# Fitting an antibody Fv to SpoVG

The site on the putative septation protein SpoVG mixes acidic and basic side chains with hydrophobic ones, spread over strands, loops and a helix. A binder has to cover the nonpolar surface while finding partners for the polar groups it buries.

Target sequence: MEVTDVRLRRVNTDGRMRAIASITLDHEFVVHDIRVIDGNNGLFVAMPSKRTPDGEFRDITHPINSSTRGKIQDAVLNEYHRLGDTEALEFEEAGAS

Starting Fv: VH: QVQLVQSGAEVKKPGSSVKVSCKASGGSIYELIISWVRQAPGQGLEWMGWIALPYGQTNYAQKFQGRVIITADESSNTAYMELNSLKSEDTAVYYCAKQARYYSERLPYVIFGEFQIWGQGTMVTVSS VL: DIVLTQTPLSLPVSLGDQASISCRSSQSLLDDDDDSLLHWYLQKPGQSPKLLIYKVSNRASGVPDRFSGSGSGTDFTLKISRVEAEDLGVYFCSQTDDDSLVTFGAGTKLELK

A model of the two together, with the target as the first chain:
């Protein structure tokens, strides 16, 4: 399974969410609402999730092993950083990182 | 439903390390937030850190930073807590526990909540 | 780190008494969008802690309605309307902050007079 495309929009908020992304798998399947989060130990990727009736959050689409999670995270974070370099050339850095 | 079963009691010498296991059943550890909490004899509860496998993230209490390593093995459905450079003050019962996951509208991302399910505890005794 | 101060540290009671335990935080836990992440646990002798109340006032499954939680901001209270023998043990409050770091109060021992 390969990540064959990443579409990402950076967001400027006071919170920890830095971007929203969609990925395409094997040119055939798209996953929306993947989020880039600025955590205490650096950026990480959160999969789409929803609130359950008991008030907790549960992923609705997620990898089931660390190898696949790593492929998705690397692809999304690489695109996040690539767009940040492009934004720096356009006069203004995205908010404080 | 989800249950957490920990490894047995250990006796260790000062300066050594201990690695306590926490095996999940009734659910995949890859979907869980697992914290480690210890309790010295006659003392209160002390949070050590958590591992969040859904996010590939760990975090540790400042007191234990540099001495504790929390890991997991998805093939055995088991989390681990390793505490290095043991001292007599590290004599305690060590618990693993599953945390709730909540969405904060204010932060627009997930934060962790209460300890919903606890392991039975593992006594670690550090003596010369 | 947010410090939680429990009072009293020891609470002698007779069976049937009402009991009240205080947990005071060093910083406000109030959030406009979310409930405060302030929780209560009971640890009976020789056992693991067990969740009683989560997010200030919500009873965990199987917890009797004689337990209630309340509070906001920096001041939180656990009440037991009629203490039973099975309620004896140590009560801990706990909180999770915005970074998901956790702290506990020192505990309150509920014991017979």
């Amino acid at each position: 399974m390969e990540v064959t495309d990443v579409r990402l929009r950076r967001v400027n908020t006071d919170g920890r969410m830095r971007a929203i992304a969609s990925i395409t798998l094997d040119h055939e399947f798209v996953v929306h609402d993947i989020r880039v989060i600025d955590g205490n130990n650096g950026l990480f990727v959160a999969m789409p999730s929803k609130r359950t009736p008991d008030g907790e959050f549960r992923d609705i689409t997620h990898p089931i092993n660390s190898s696949t999670r790593g492929k998705i995270q690397d692809a999304v974070l690489n695109e996040y950083h690539r767009l940040g370099d492009t934004e720096a050339l356009e006069f203004e850095e995205a908010g404080a990182s | 439903q989800v249950q957490l079963v920990q490894s047995g009691a250990e006796v260790k010498k000062p300066g050594s390390s201990v690695k306590v296991s926490c095996k999940a059943s009734g659910g995949s550890i890859y979907e869980l937030i697992i914290s480690w909490v210890r309790q010295a004899p006659g003392q209160g509860l002390e949070w050590m850190g958590w591992i969040a496998l859904p996010y590939g993230q760990t975090n540790y209490a400042q007191k234990f930073q540099g001495r504790v390593i929390i890991t997991a093995d998805e093939s055995s459905n088991t989390a681990y807590m390793e505490l290095n450079s043991l001292k007599s003050e590290d004599t305690a019962v060590y618990y693993c526990a599953k945390q709730a996951r909540y969405y904060s509208e204010r932060l627009p991302y997930v934060i962790f909540g209460e300890f919903q399910i606890w392991g039975q505890g593992t006594m670690v005794t550090v003596s010369s | 780190d947010i410090v939680l101060t429990q009072t009293p540290l020891s609470l002698p009671v007779s069976l049937g008494d009402q009991a009240s335990i205080s947990c005071r935080s060093s910083q406000s836990l109030l959030d406009d969008d979310d409930d405060s992440l302030l929780h209560w646990y009971l640890q009976k002798p020789g056992q693991s802690p067990k969740l009683l109340i989560y997010k200030v006032s919500n009873r965990a499954s199987g917890v009797p309605d004689r337990f209630s939680g309340s509070g906001s901001g920096t001041d939180f209270t656990l009440k037991i309307s009629r203490v039973e023998a099975e309620d004896l043990g140590v009560y801990f409050c706990s909180q999770t902050d915005d970074d998901s770091l956790v702290t506990f109060g020192a505990g309150t021992k509920l014991e017979l007079k």

HC and LC denote the binder's heavy and light chains, each numbered sequentially rather than by an antibody scheme. All structures and binding effects here are model predictions, and experiments might disagree. Each candidate was compared with the working design, the best one up to that point.

## HC R101K

HC R101K was expected to reduce affinity. The arginine in CDR-H3 had formed a salt bridge with target D59 and a backbone hydrogen bond with target F57. Lysine kept the charge but gave no reliable pose, suggesting that arginine's reach or guanidinium group mattered.

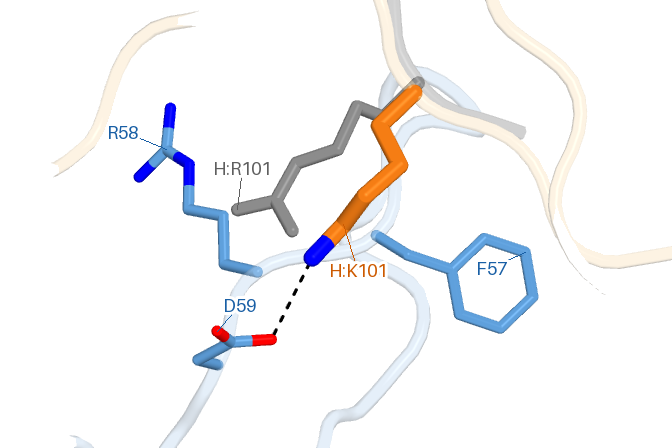
HC R101K near target F57, R58 and D59, with the old side chain gray, the new one orange and the target's residues blue. In every panel, a dashed line is a polar contact in that particular model; some don't hold up in repeat predictions, and the text doesn't count them.

## HC Y30R

A large loss of affinity was predicted for HC Y30R. The CDR-H1 tyrosine had rested against target I64, N65 and S66, hydrogen bonding to the N65 backbone and to R69. The arginine variant could not be placed with confidence, perhaps because it traded that ring for a positive charge near target R69.

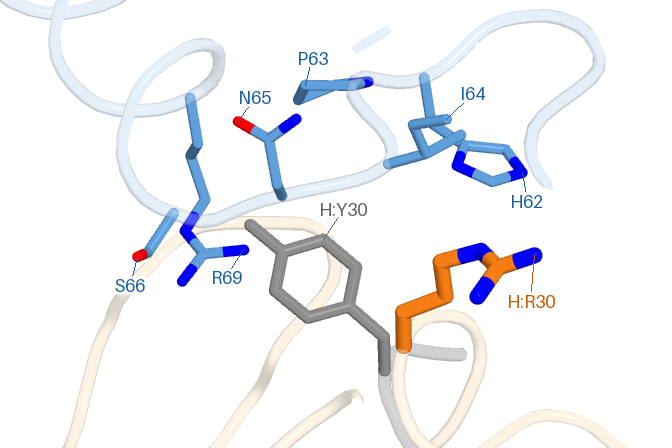
HC Y30R beside target H62 through S66 and R69.

## HC P108G

HC P108G was expected to enhance affinity and entered the working design. The CDR-H3 proline had only grazed target M17, and glycine brushed M17, R35 and I37. Such faint contacts explain little, though a freer backbone may have helped the loop settle.

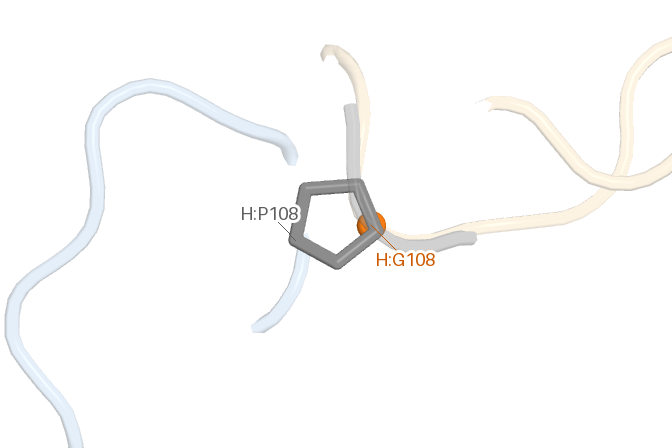
HC P108G, with no target residue near enough to draw.

## HC V110P

With HC V110P, predicted affinity rose sharply, and the mutation was kept. Valine had made no lasting contact, whereas proline packed against target I37 and F44, although LC D99 lost its packing on target N40. The ring probably supplied hydrophobic surface while also shaping CDR-H3.

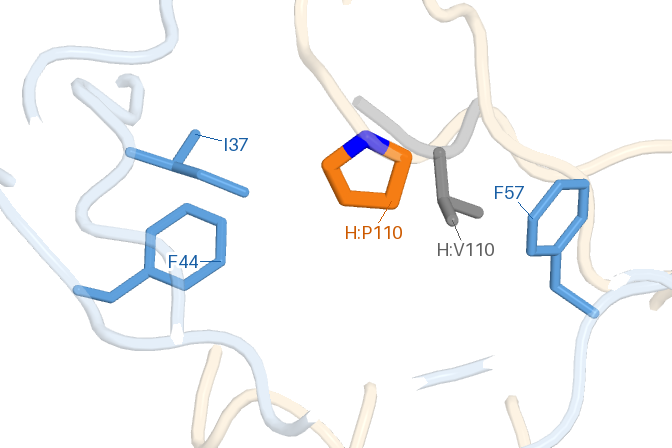
HC V110P with target I37, F44 and F57.

## HC P54Y

HC P54Y was expected to reduce affinity greatly. The CDR-H2 proline had hardly reached target D59, while tyrosine hydrogen bonded to it and packed on D59 and H62. Despite further gains elsewhere, HC Y55 lost contact with target A46, and HC A100 and R101 with target E56. The bulkier residue may have displaced more valuable interactions.

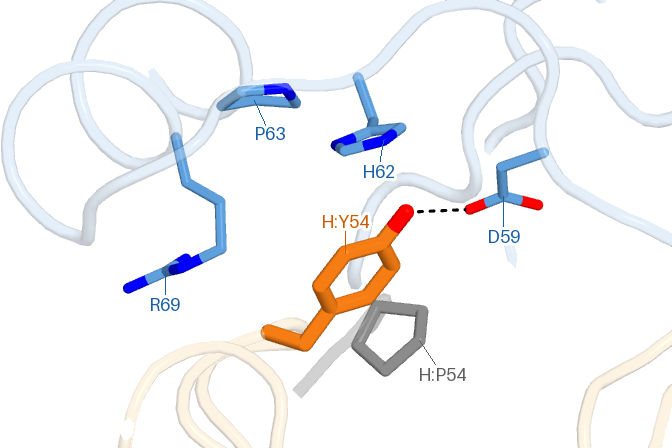
HC P54Y among target D59, H62, P63 and R69.

## HC G56N, E105D and G108P

Combining HC G56N, E105D and G108P lowered predicted affinity steeply. Beforehand, HC G56 and E105 had lightly touched target R69 and R35, respectively, and HC G108 had a backbone hydrogen bond with target M17. No trustworthy pose emerged. Proline cannot donate a backbone hydrogen bond, which might have contributed, but the mutations' effects could not be separated.

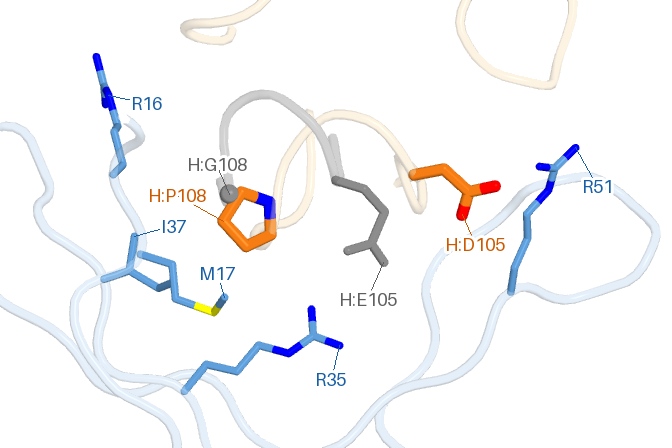
HC G108P and E105D with target R16, M17, R35, I37 and R51.

## HC E31Y

HC E31Y was expected to reduce affinity. Both residues packed against target H62, but only glutamate formed a salt bridge with target R58. Added packing by HC E74 and LC D99 apparently did not make up for the lost charge pair.

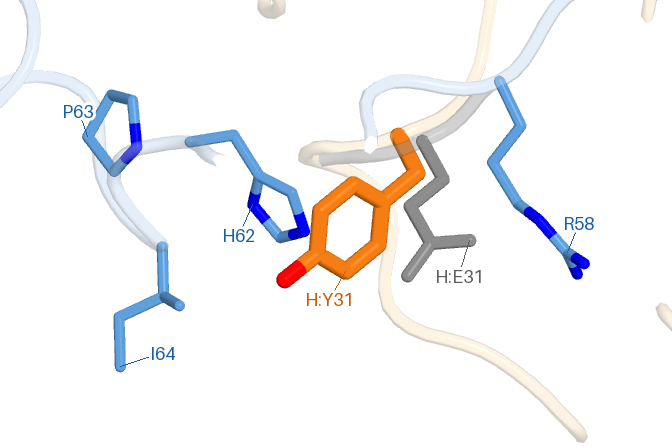
HC E31Y near target R58, H62, P63 and I64.

## HC S28R

Predicted affinity was essentially unchanged by HC S28R, which was not adopted. Serine had no persistent contact and arginine merely skimmed target I64, consistent with a position at the rim of the interface.

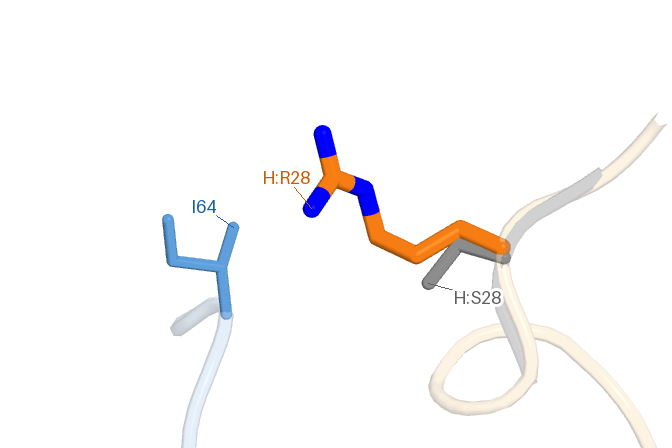
HC S28R next to target I64.

## HC R101M

HC R101M was expected to reduce affinity severely. Arginine had been making backbone hydrogen bonds with target E56 and F57 alongside its salt bridge to D59, and methionine left the pose uncertain. Together with the lysine result, this suggested that neither a long side chain nor a positive charge was enough to replace arginine.

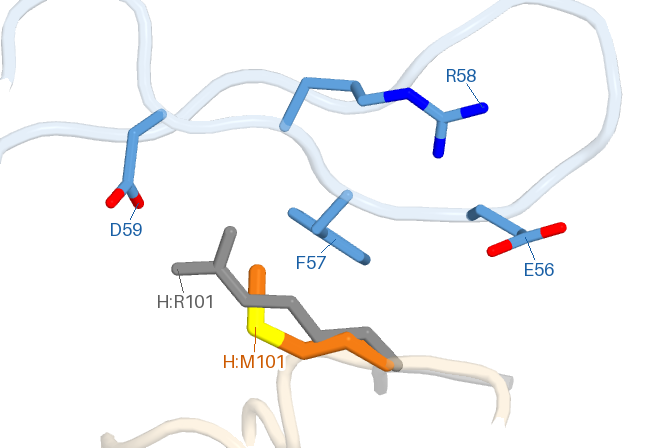
HC R101M alongside target E56, F57, R58 and D59.

## LC S100G

LC S100G made no appreciable difference to predicted affinity and was set aside. Neither residue at this CDR-L3 position engaged the target steadily. Neighboring LC D99 regained its packing on target N40, without evident benefit.

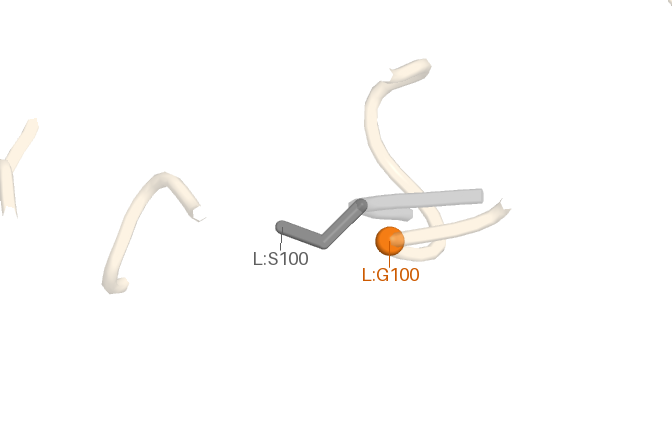
LC S100G, with no target residue within drawing range.

## HC Y102F

HC Y102F was expected to leave affinity about the same, so tyrosine stayed. Both rings lay against target G55 and E56, implying that the hydroxyl added little.

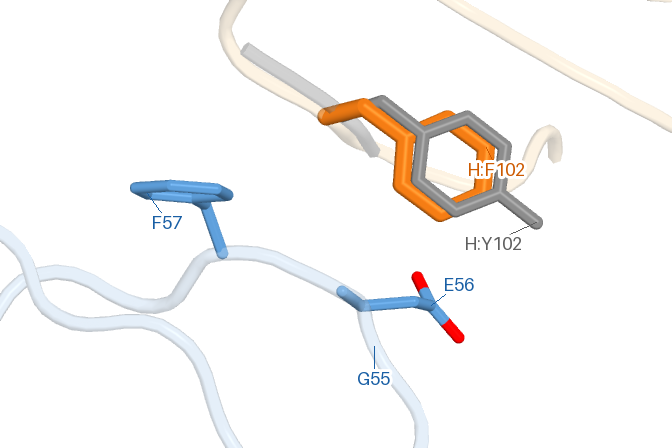
HC Y102F with target G55, E56 and F57.

## HC Y55K

Predicted affinity fell heavily with HC Y55K. The CDR-H2 tyrosine had covered target F44 and A46, and the lysine variant had no dependable pose. A flexible, charged side chain was probably a poor substitute for a ring on this nonpolar patch.

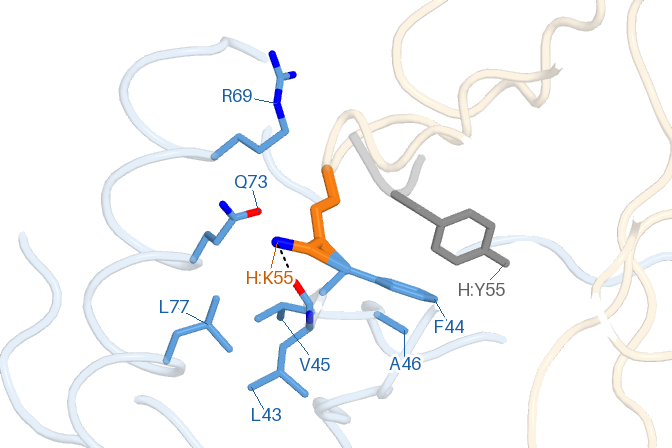
HC Y55K among target L43 through A46, R69, Q73 and L77.

## HC S28R, G56L and Q57R

Together, HC S28R, G56L and Q57R were expected to enhance affinity, and all were carried forward. Leucine packed against target S66 and R69, where glycine had only brushed R69. HC R57 lay on target F44 as glutamine had, and HC R28 made no steady contact. Framework HC E74 gained packing on target S66, while HC Y30 lost it on N65.

Leucine's added surface was a plausible cause, and HC S28R alone had been neutral, but neither CDR-H2 mutation was tested separately.

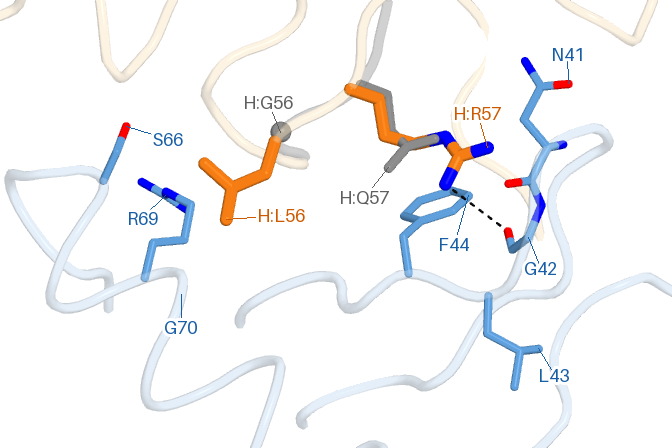
HC Q57R and G56L with target N41 through F44, S66, R69 and G70.

## HC Y55D

HC Y55D was expected to reduce affinity drastically. It removed the ring from target F44 and A46, and no convincing pose was found. Since both charges had fared badly here, the patch seemed to need a nonpolar partner.

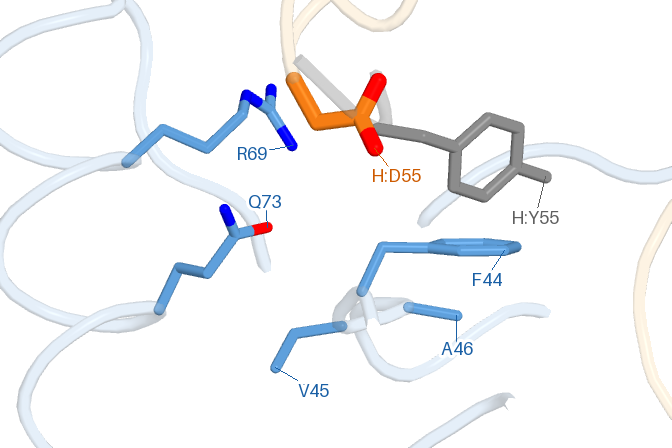
HC Y55D, laid onto the earlier design's pose, near target F44, V45, A46, R69 and Q73.

## HC E105P

A drop in affinity was predicted for HC E105P. Glutamate had by then formed a salt bridge with target R35, whereas proline made no sustained contact. HC Y103 also lost its packing on target R35, and HC G108 its backbone bond with target M17, so the disturbance appeared to spread along the loop.

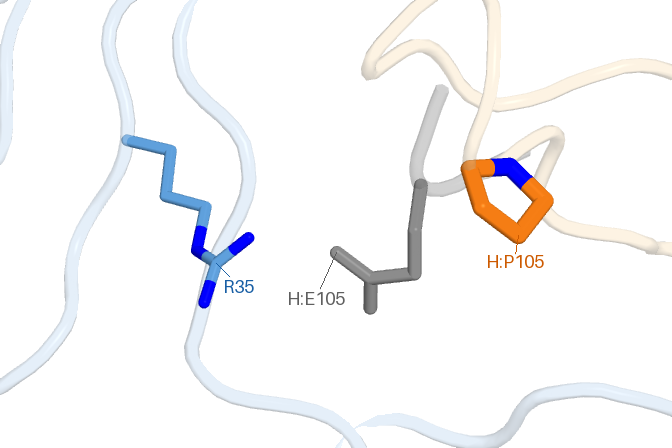
HC E105P beside target R35.

## HC Q116R

HC Q116R was expected to have little effect on affinity and was not retained. Glutamine had hydrogen bonded to target E56, while arginine packed on E56 and formed salt bridges with it and target D54. The cost of stripping water from these charges may have offset their attraction.

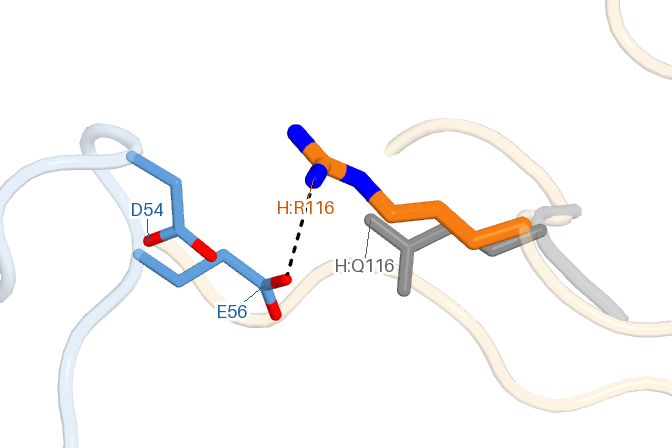
HC Q116R with target D54 and E56.

## HC P110I

HC P110I was expected to reduce affinity substantially. Isoleucine packed on target F57 instead of I37 and F44. HC R101 lost its backbone bond to target E56, and HC Y103's packing and E105's salt bridge with target R35 disappeared. As valine had also been much poorer here, proline's ring and backbone constraint probably mattered more than hydrophobicity alone.

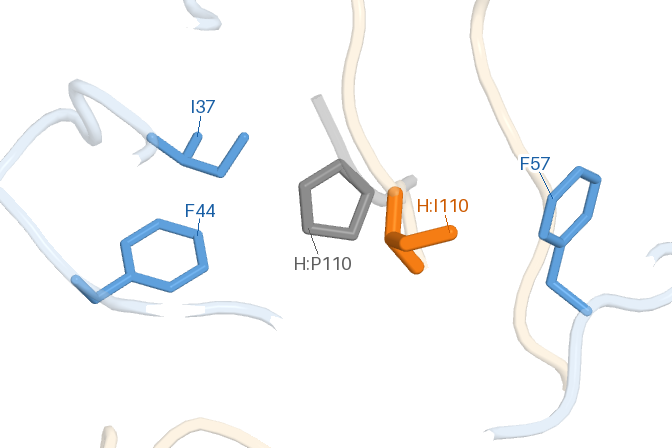
HC P110I near target I37, F44 and F57.

## The resulting design

The best design carried HC S28R, G56L, Q57R, P108G and V110P. Its interface was modelled with confidence, and its predicted affinity was far above that of the starting Fv.

Final sequence: VH: QVQLVQSGAEVKKPGSSVKVSCKASGGRIYELIISWVRQAPGQGLEWMGWIALPYLRTNYAQKFQGRVIITADESSNTAYMELNSLKSEDTAVYYCAKQARYYSERLGYPIFGEFQIWGQGTMVTVSS VL: DIVLTQTPLSLPVSLGDQASISCRSSQSLLDDDDDSLLHWYLQKPGQSPKLLIYKVSNRASGVPDRFSGSGSGTDFTLKISRVEAEDLGVYFCSQTDDDSLVTFGAGTKLELK

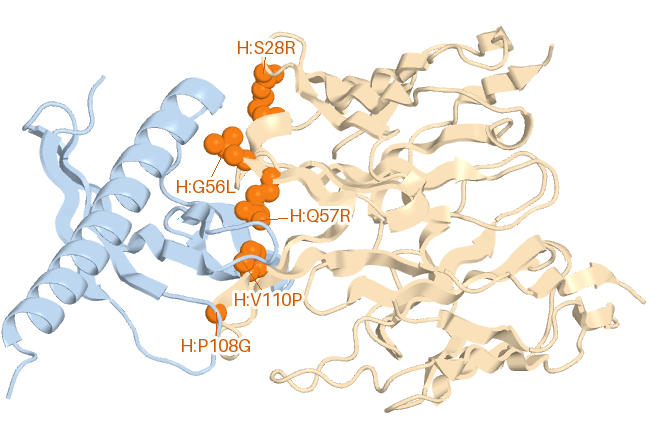
The whole final complex, with the target pale blue, the binder pale orange and the side chains that differ from the start as orange spheres.

## What SpoVG wants from a binder

The predictions favored nonpolar rings on the target's hydrophobic strand residues: tyrosine at HC 55 against F44 and A46, and proline at HC 110 against I37 and F44. They also favored tyrosine at HC 30 near target I64 and glycine at HC 108 beside target M17. Either tyrosine or phenylalanine served at HC 102. Leucine at HC 56, against target S66 and R69, was supported only in combination.

Among charged residues, the predictions preferred arginine at HC 101 for target D59, glutamate at HC 105 for target R35 and, more tentatively, glutamate at HC 31, whose bridge to target R58 was absent from the final model.

They argued against charge at HC 55, arginine at HC 30, tyrosine in place of HC P54 and branched side chains at HC 110. New contacts were no guarantee of higher predicted affinity, especially when established ones gave way.